Mutating a minibinder against a bacterial ArsR family regulator

Target, an ArsR family transcriptional regulator: MKAKNANDFSRVPDPMIELVAGCFHALSDPTRLKILRALKNGRLTVHELVDLFTWTQPNISRHLAILVQAGLVKKAKEGFFVYYSVANPKIFSLCDTVCTHVSGTLEGYSRPRS

Starting binder, 92 residues: SVEKLKELVKKYKDDEDLVADLEMLIAAVEDPEELAKRIKKRGLPKNMEILKKPFENVIKKYEDELSEEEKRMIKEGEERFFKEMEKVYKSQ

Computed backbone of the complex, before any changes:
């Protein structure tokens, strides 16, 4: 009898693995992680994101397109503005988990005090 | 006389942030006072300086493709638009 693959990563079907890889690919860039973090508390335009960072508008727009294509960010045009927001806030739980792992690795690297 | 800007919208249609910038410039050239009313109605950016970005971006990116007349029209529309926006921000 085969086990069901509902929310168990070890049982994720192969076609879904491709989608999961796409999401991790979209997350594997420091600029895109900073963009996600900036969007945590509300929607922003590209111009507001450019003001938060020293990057050019075309560069920020390219990163936003990658995040939108991966389904991590959504956009809405309202009048003369394109607003970007997090599609599913549960992405921050994933990011927090990775941050906890990274912190644990750095603590294990600590030298003894003399 | 906004035809060049409309051509750029068609040419770069896949860059939605640039298209939005171009559309704001078109509106500013055509009716800057109406543009100001629409922005006031839709909610004001906290920092009025954000509204300068579309104009800066388009002029910087396309200075070689825009005639001096076209640049003058954009600048005039921008000036009238910001004259109205200053009134809006003062009344808040």

The target site combines a helical patch, including V46, H47, E48, D51 and Q57, with strands carrying K75, K77, F81, V82 and Y84. A loop between the strands presents G79 and F80. The binder faces this surface with its second, third and fourth helices.

Every structure and outcome here comes from computer models of the two proteins together, and none is measured. Each mutant is compared with the parent, the best design up to that point, and its mutations are discarded unless it becomes the new parent.

Binder R38, in helix 3, rests against target F80. What does R38W do?

Prediction: The mutant ranks higher and becomes the parent. W38 lies against target G79, F80 and F81, and its broad ring probably covers this aromatic turn better than a flexible, charged arginine. Elsewhere, binder E16 stops packing on target K75, and binder R42 moves near the like-charged target R43.

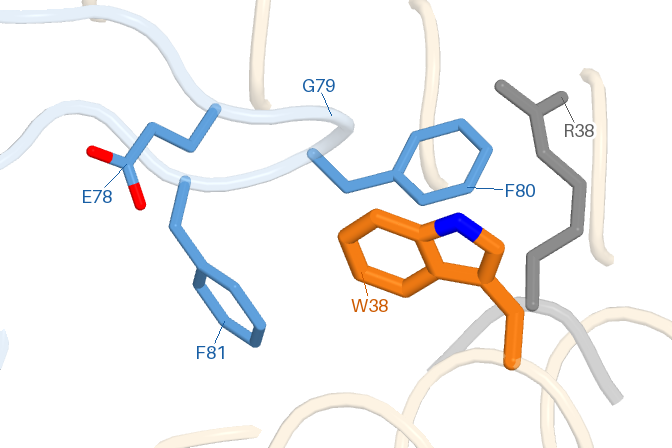
R38W beside target G79, F80 and F81, with the old side chain in gray, the new one in orange and target residues in blue. Here and below, any dashes link polar atoms that lie close in one sampled model; the text follows the consensus of the predictions, so the two can differ.

Binder R42, in helix 3, lies against target E78 and forms a salt bridge with it, while loop residue N47 grazes target D51. How does R42E/N47S fare?

Prediction: It ranks far lower, and the model cannot place the binder reliably. Reversing the charge may turn attraction to E78 into repulsion, although the two mutations cannot be separated here.

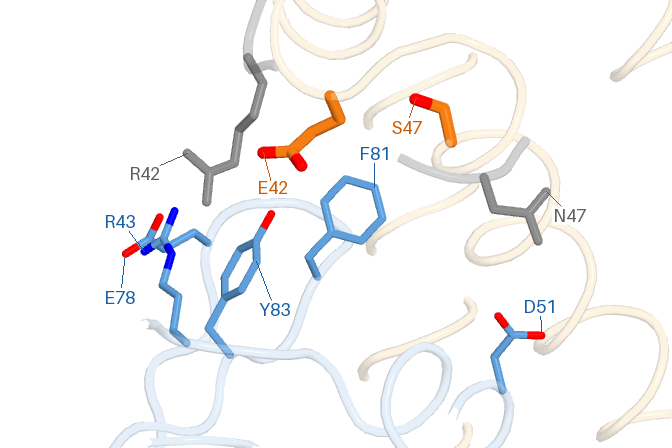
R42E/N47S laid onto the parent's pose, near target R43, D51 and E78.

Binder I39, also in helix 3, touches target F81. What follows from removing a methyl group with I39V?

Prediction: The modelled interface deteriorates. V39 makes no consistent contact with the target, which suggests that the shorter side chain struggles to reach F81 in this parent.

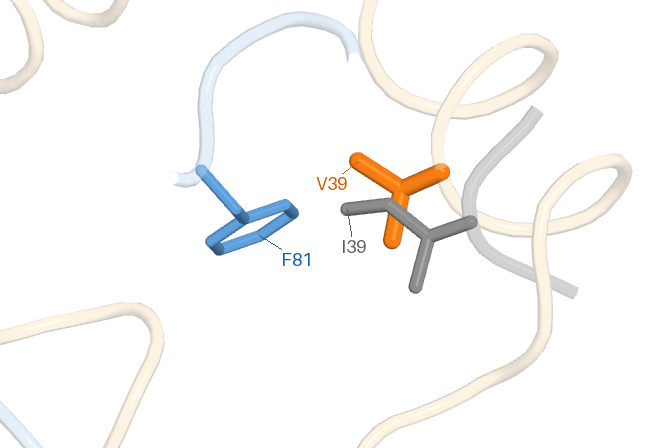
I39V next to target F81.

Binder R42 pairs with target E78 but also sits near the positive target R43. How does an uncharged ring compare, in R42W?

Prediction: This is expected to be a weaker binder. W42 lies against target E78 and G79. Binder E16 packs on target K75 again, and binder D17 and D21 gain hydrogen bonds to target S61 and Q57, respectively. These additions apparently do not make up for the lost salt bridge.

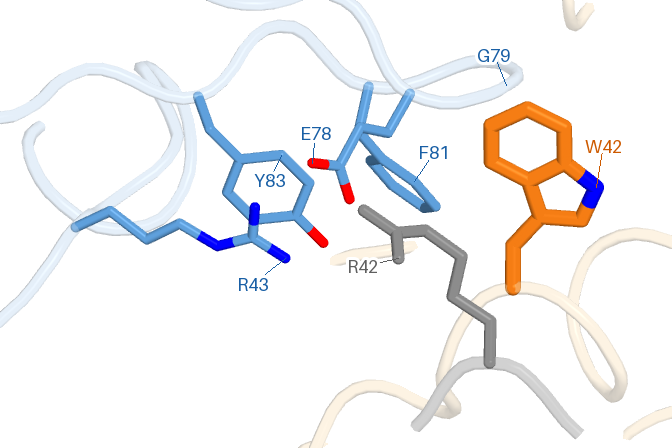
R42W with target R43, E78 and G79.

In helix 2, binder D17 nestles against target V46 and Y84 and hydrogen-bonds to the tyrosine. What is the effect of D17A?

Prediction: The mutation is predicted to diminish binding sharply, leaving no dependable arrangement of the complex. Alanine gives up both bulk and a hydrogen bond, and this mutant cannot tell us which matters more.

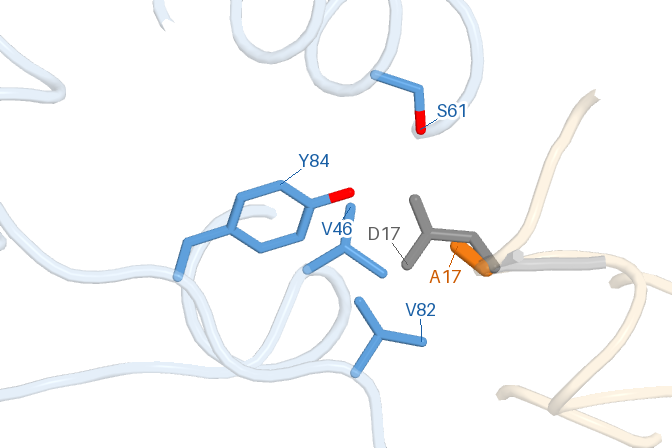
D17A among target V46, V82 and Y84.

Binder M24 contacts target F80 and F81, whereas V29, also in helix 2, has no regular partner on the target. Where does M24L/V29I rank?

Prediction: It ranks about level with the parent, which is retained. L24 keeps F80 but loses F81, and I29 stays clear of the target. Contact with F81 from position 24 seems dispensable in this pairing.

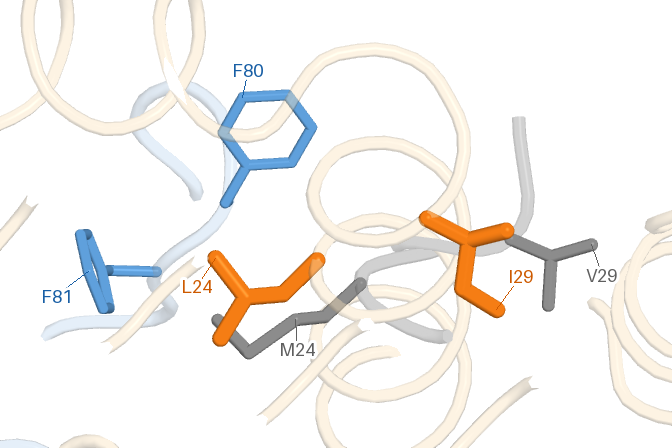
M24L/V29I with target F80 and F81.

Binder A20, in helix 2, only brushes target K77, F80 and V82. What happens when A20W puts a large ring there?

Prediction: The mutant comes out far behind, with no reliable placement on the target. There is probably too little room for tryptophan. Light contact from a small residue need not mean that a cavity is waiting to be filled.

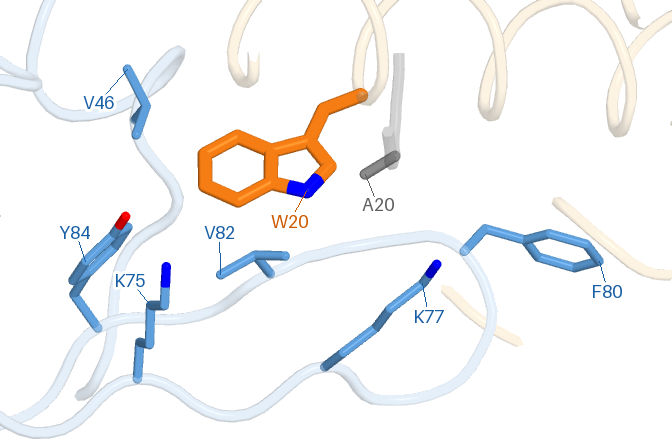
A20W facing target K77, F80 and V82.

Binder E16 and E23, in helix 2, form salt bridges with target K75 and K77, respectively, and E23 also leans on target F80. What does E16N/E23D do?

Prediction: The modelled interface deteriorates greatly, and the binder's position becomes uncertain. Asparagine removes one charge and aspartate shortens the reach of the other, so both lysine pairings may suffer. Neither mutation can be blamed individually.

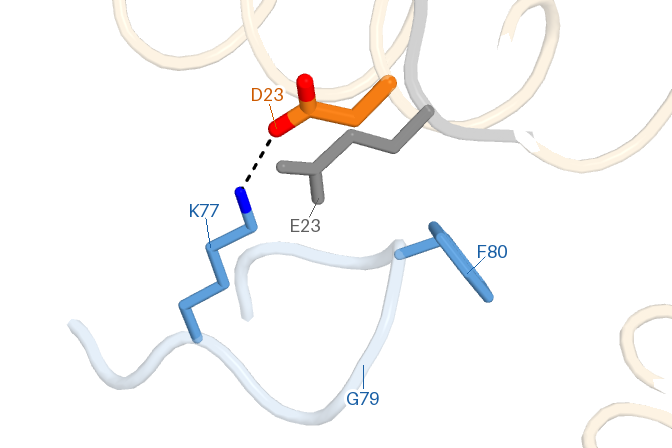
E23D near target K77 and F80.

In helix 4, binder I50 lies across target H47, E48 and D51, and P54 meets H47. How does I50E/P54K compare?

Prediction: It ranks much lower, and the model settles on no trustworthy complex. Glutamate would bring negative charge beside two target acids, while lysine replaces a compact ring against H47. Either change, or both, could be responsible.

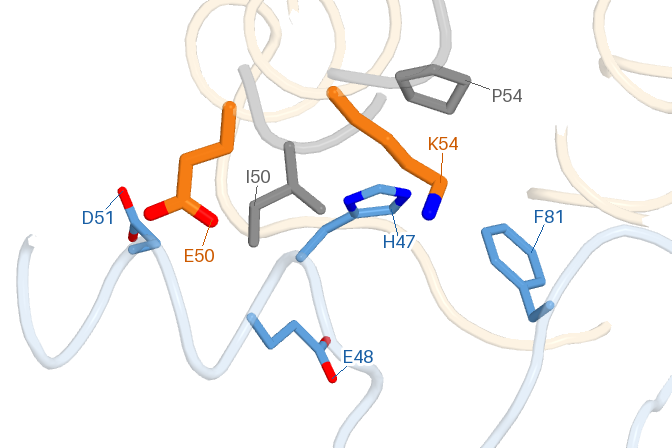
I50E/P54K laid onto the parent's pose, beside target H47, E48 and D51.

Binder R42 still has its salt bridge to target E78, with target R43 nearby. What about R42Y, a ring with a polar hydroxyl?

Prediction: The mutant comes out behind. Y42 touches target E78 and G79, and binder E16, D17 and D21 gain the same contacts as with R42W. The agreement between the two rings suggests that positive charge is more useful here than aromatic surface.

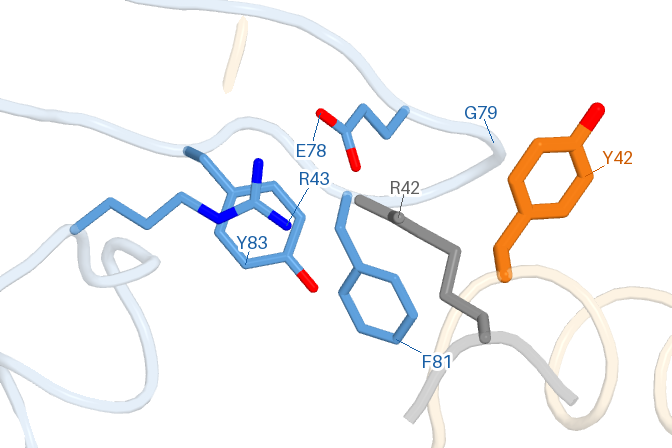
R42Y with target R43, E78 and G79.

Binder D17 contacts target V46 and Y84, hydrogen-bonding to the latter, and one helical turn away D21 hydrogen-bonds to target H47. What is the result of D17V/D21E?

Prediction: The pair is predicted to boost binding greatly, and this mutant, which keeps W38, becomes the parent. V17 packs against target V46 and V82. E21 lies along target H47 and hydrogen-bonds to both it and Q57. Binder A20 now rests on target F80 and F81, while binder R42 leaves the vicinity of target R43 and gives up its salt bridge to E78.

Valine plausibly suits the nonpolar patch while supplying bulk that alanine lacked, and glutamate reaches farther than aspartate. The Y84 hydrogen bond is evidently not essential in this combination, but the gain cannot be assigned to either mutation alone.

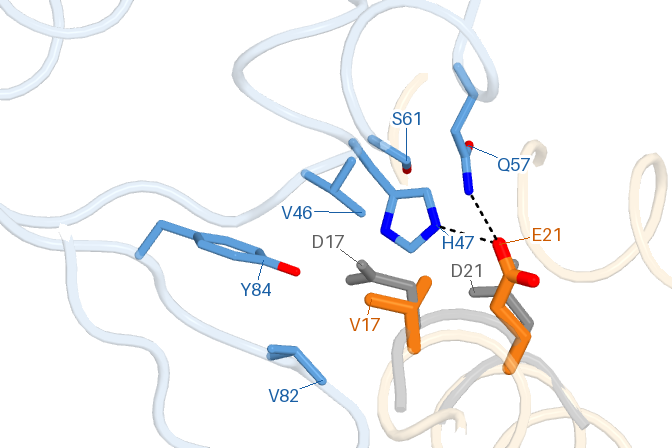
D17V/D21E with target V46, H47, Q57 and V82.

In the new parent, binder M24 touches target F80 and F81, and I39 touches F81. How does M24L/I39V fare?

Prediction: The ranking hardly changes, so the parent stays. L24 contacts only F80, and V39 has no lasting target contact. Binder A20, W38 and L51 may cover F81 well enough to absorb these losses.

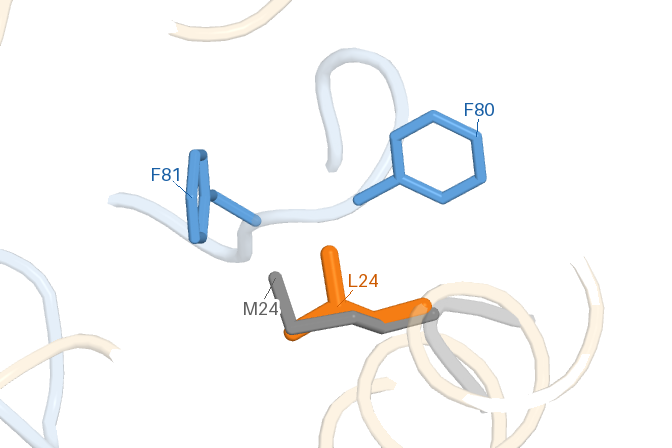
M24L beside target F80 and F81.

What does I39V do by itself in this parent, where binder I39 lies against target F81?

Prediction: It comes out roughly even and is not kept. V39 still reaches F81, although binder A20 loses its contact with that ring. The same mutation ranked lower in the earlier parent, so its cost seems to depend on the rest of the interface.

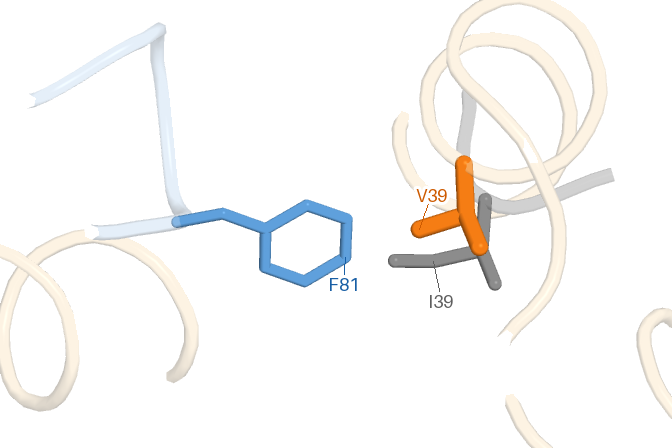
I39V and the neighboring target F81.

Binder L35, in helix 3, packs against target F80. What comes of pairing two aromatic rings through L35F?

Prediction: The mutant is expected to be a much weaker binder. F35 still touches F80, but binder A20 loses that ring and binder V17 loses target V46. The larger side chain probably nudges helix 2 out of its close fit.

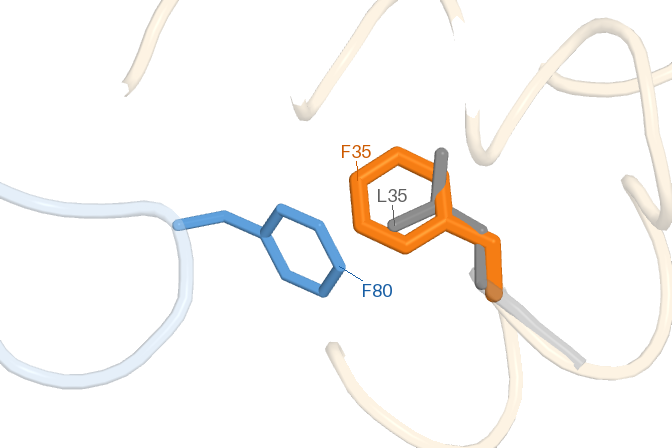
L35F against target F80.

Binder R42 now forms a salt bridge with target E48, rests on F81 and hydrogen-bonds to Y83, while binder M24 meets target F80 and F81. Where does M24L/R42Q rank?

Prediction: It ranks lower. L24 retains only F80, and Q42 has no stable target contact. Because M24L was tolerated in other pairings, losing arginine's reach and charge is a plausible explanation, though R42Q is not tested alone.

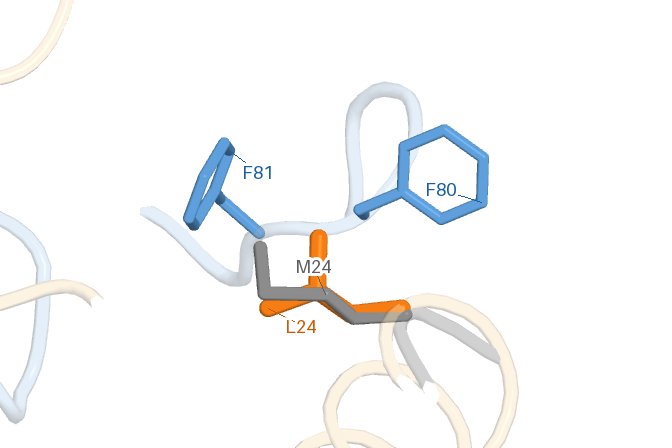
M24L with target F80 and F81.

Binder W38 spans target G79, F80 and F81. What is the effect of a small polar residue there, in W38S?

Prediction: The mutation is predicted to diminish binding. S38 makes only glancing contact with F80. Taken with R38W, this suggests that the position benefits from a broad surface laid over the turn.

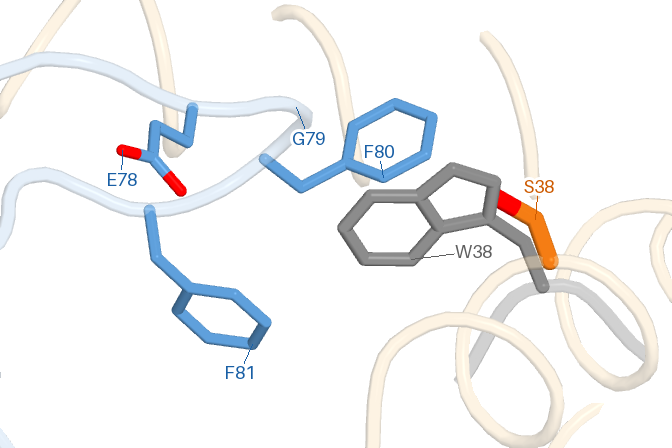
W38S at target G79, F80 and F81.

Binder K53, in helix 4, lies against target H47. How does K53Y compare?

Prediction: The mutant comes out well behind, by a large margin. Y53 touches target H47 and V50, while binder A20 loses target F81. These contacts do not readily explain so large a drop. Removing positive charge near target D51, which K53 paired with in the starting design, may contribute.

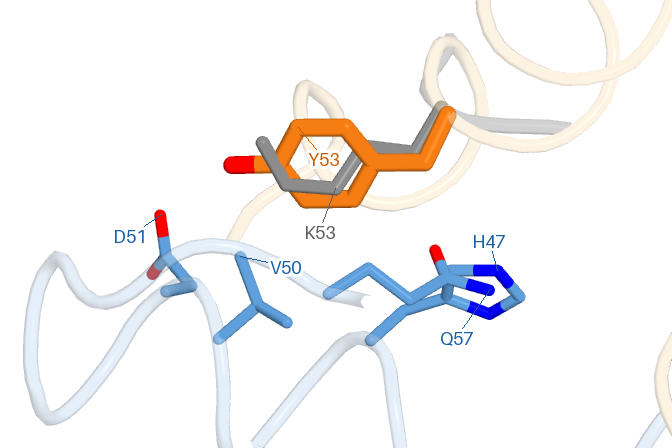
K53Y among target H47, V50 and D51.

In helix 2, binder E16 forms a salt bridge with target K75, and V19 just skims target K77. What does E16V/V19T do?

Prediction: The modelled interface deteriorates. V16 packs against target K75, K77 and V82, T19 makes no persistent contact, and binder A20 loses target F81. The added packing may be a poor trade for the salt bridge, but the share of each mutation is unknown.

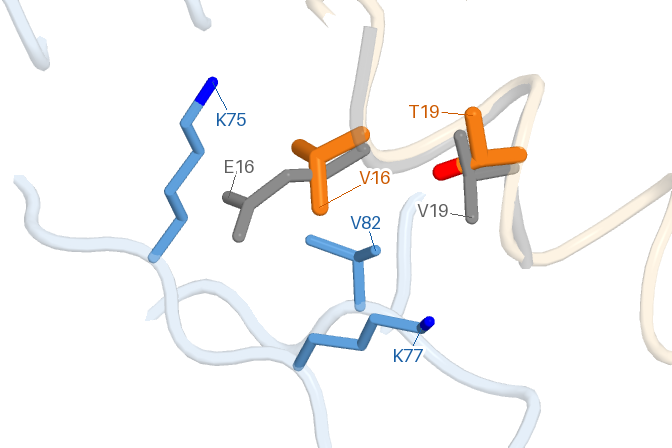
E16V/V19T near target K75, K77 and V82.

The best design overall carries D17V/D21E/R38W. It ranks far higher than the starting binder, and its interface is modelled with confidence.

Its sequence is: SVEKLKELVKKYKDDEVLVAELEMLIAAVEDPEELAKWIKKRGLPKNMEILKKPFENVIKKYEDELSEEEKRMIKEGEERFFKEMEKVYKSQ

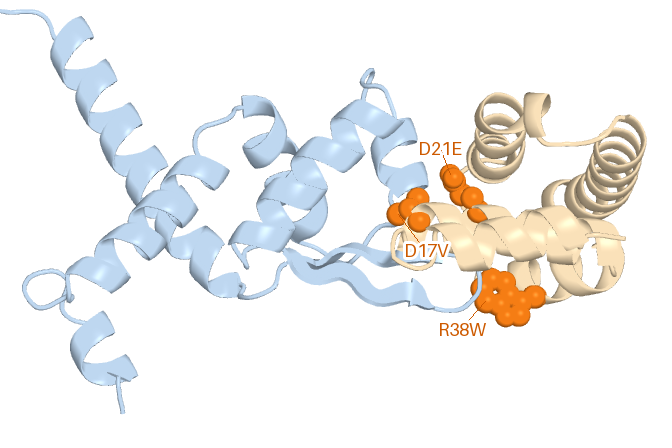
The whole final complex, with the target in pale blue, the binder in pale orange and the side chains of D17V/D21E/R38W as orange spheres.

The predictions favor a binder that wraps target F80 and F81 in well-fitted, mostly nonpolar side chains. That means a broad tryptophan at binder position 38, a small alanine at 20 and leucine at 35, supported by A27 and L51. Positions 24 and 39 tolerate similar aliphatic residues in the best design. Valine at 17 against target V46 and V82 is favored together with glutamate at 21, which reaches target H47 and Q57.

Around this core, the predictions favor keeping complementary charges: binder E16 and E23 opposite target K75 and K77, and binder R42 near the target's acids, pairing with E48 in the final model. Binder I50, K53 and P54 are best retained against target H47. The evidence for positions 16, 23, 50 and 54 comes only from paired mutations.

They disfavor the aromatic rings tried at binder positions 20, 35, 42 and 53, very small residues at 17 and 38, and combinations that put acids beside the target's acids. Added contact is predicted to help only when it fits without sacrificing nearby packing or charge pairing.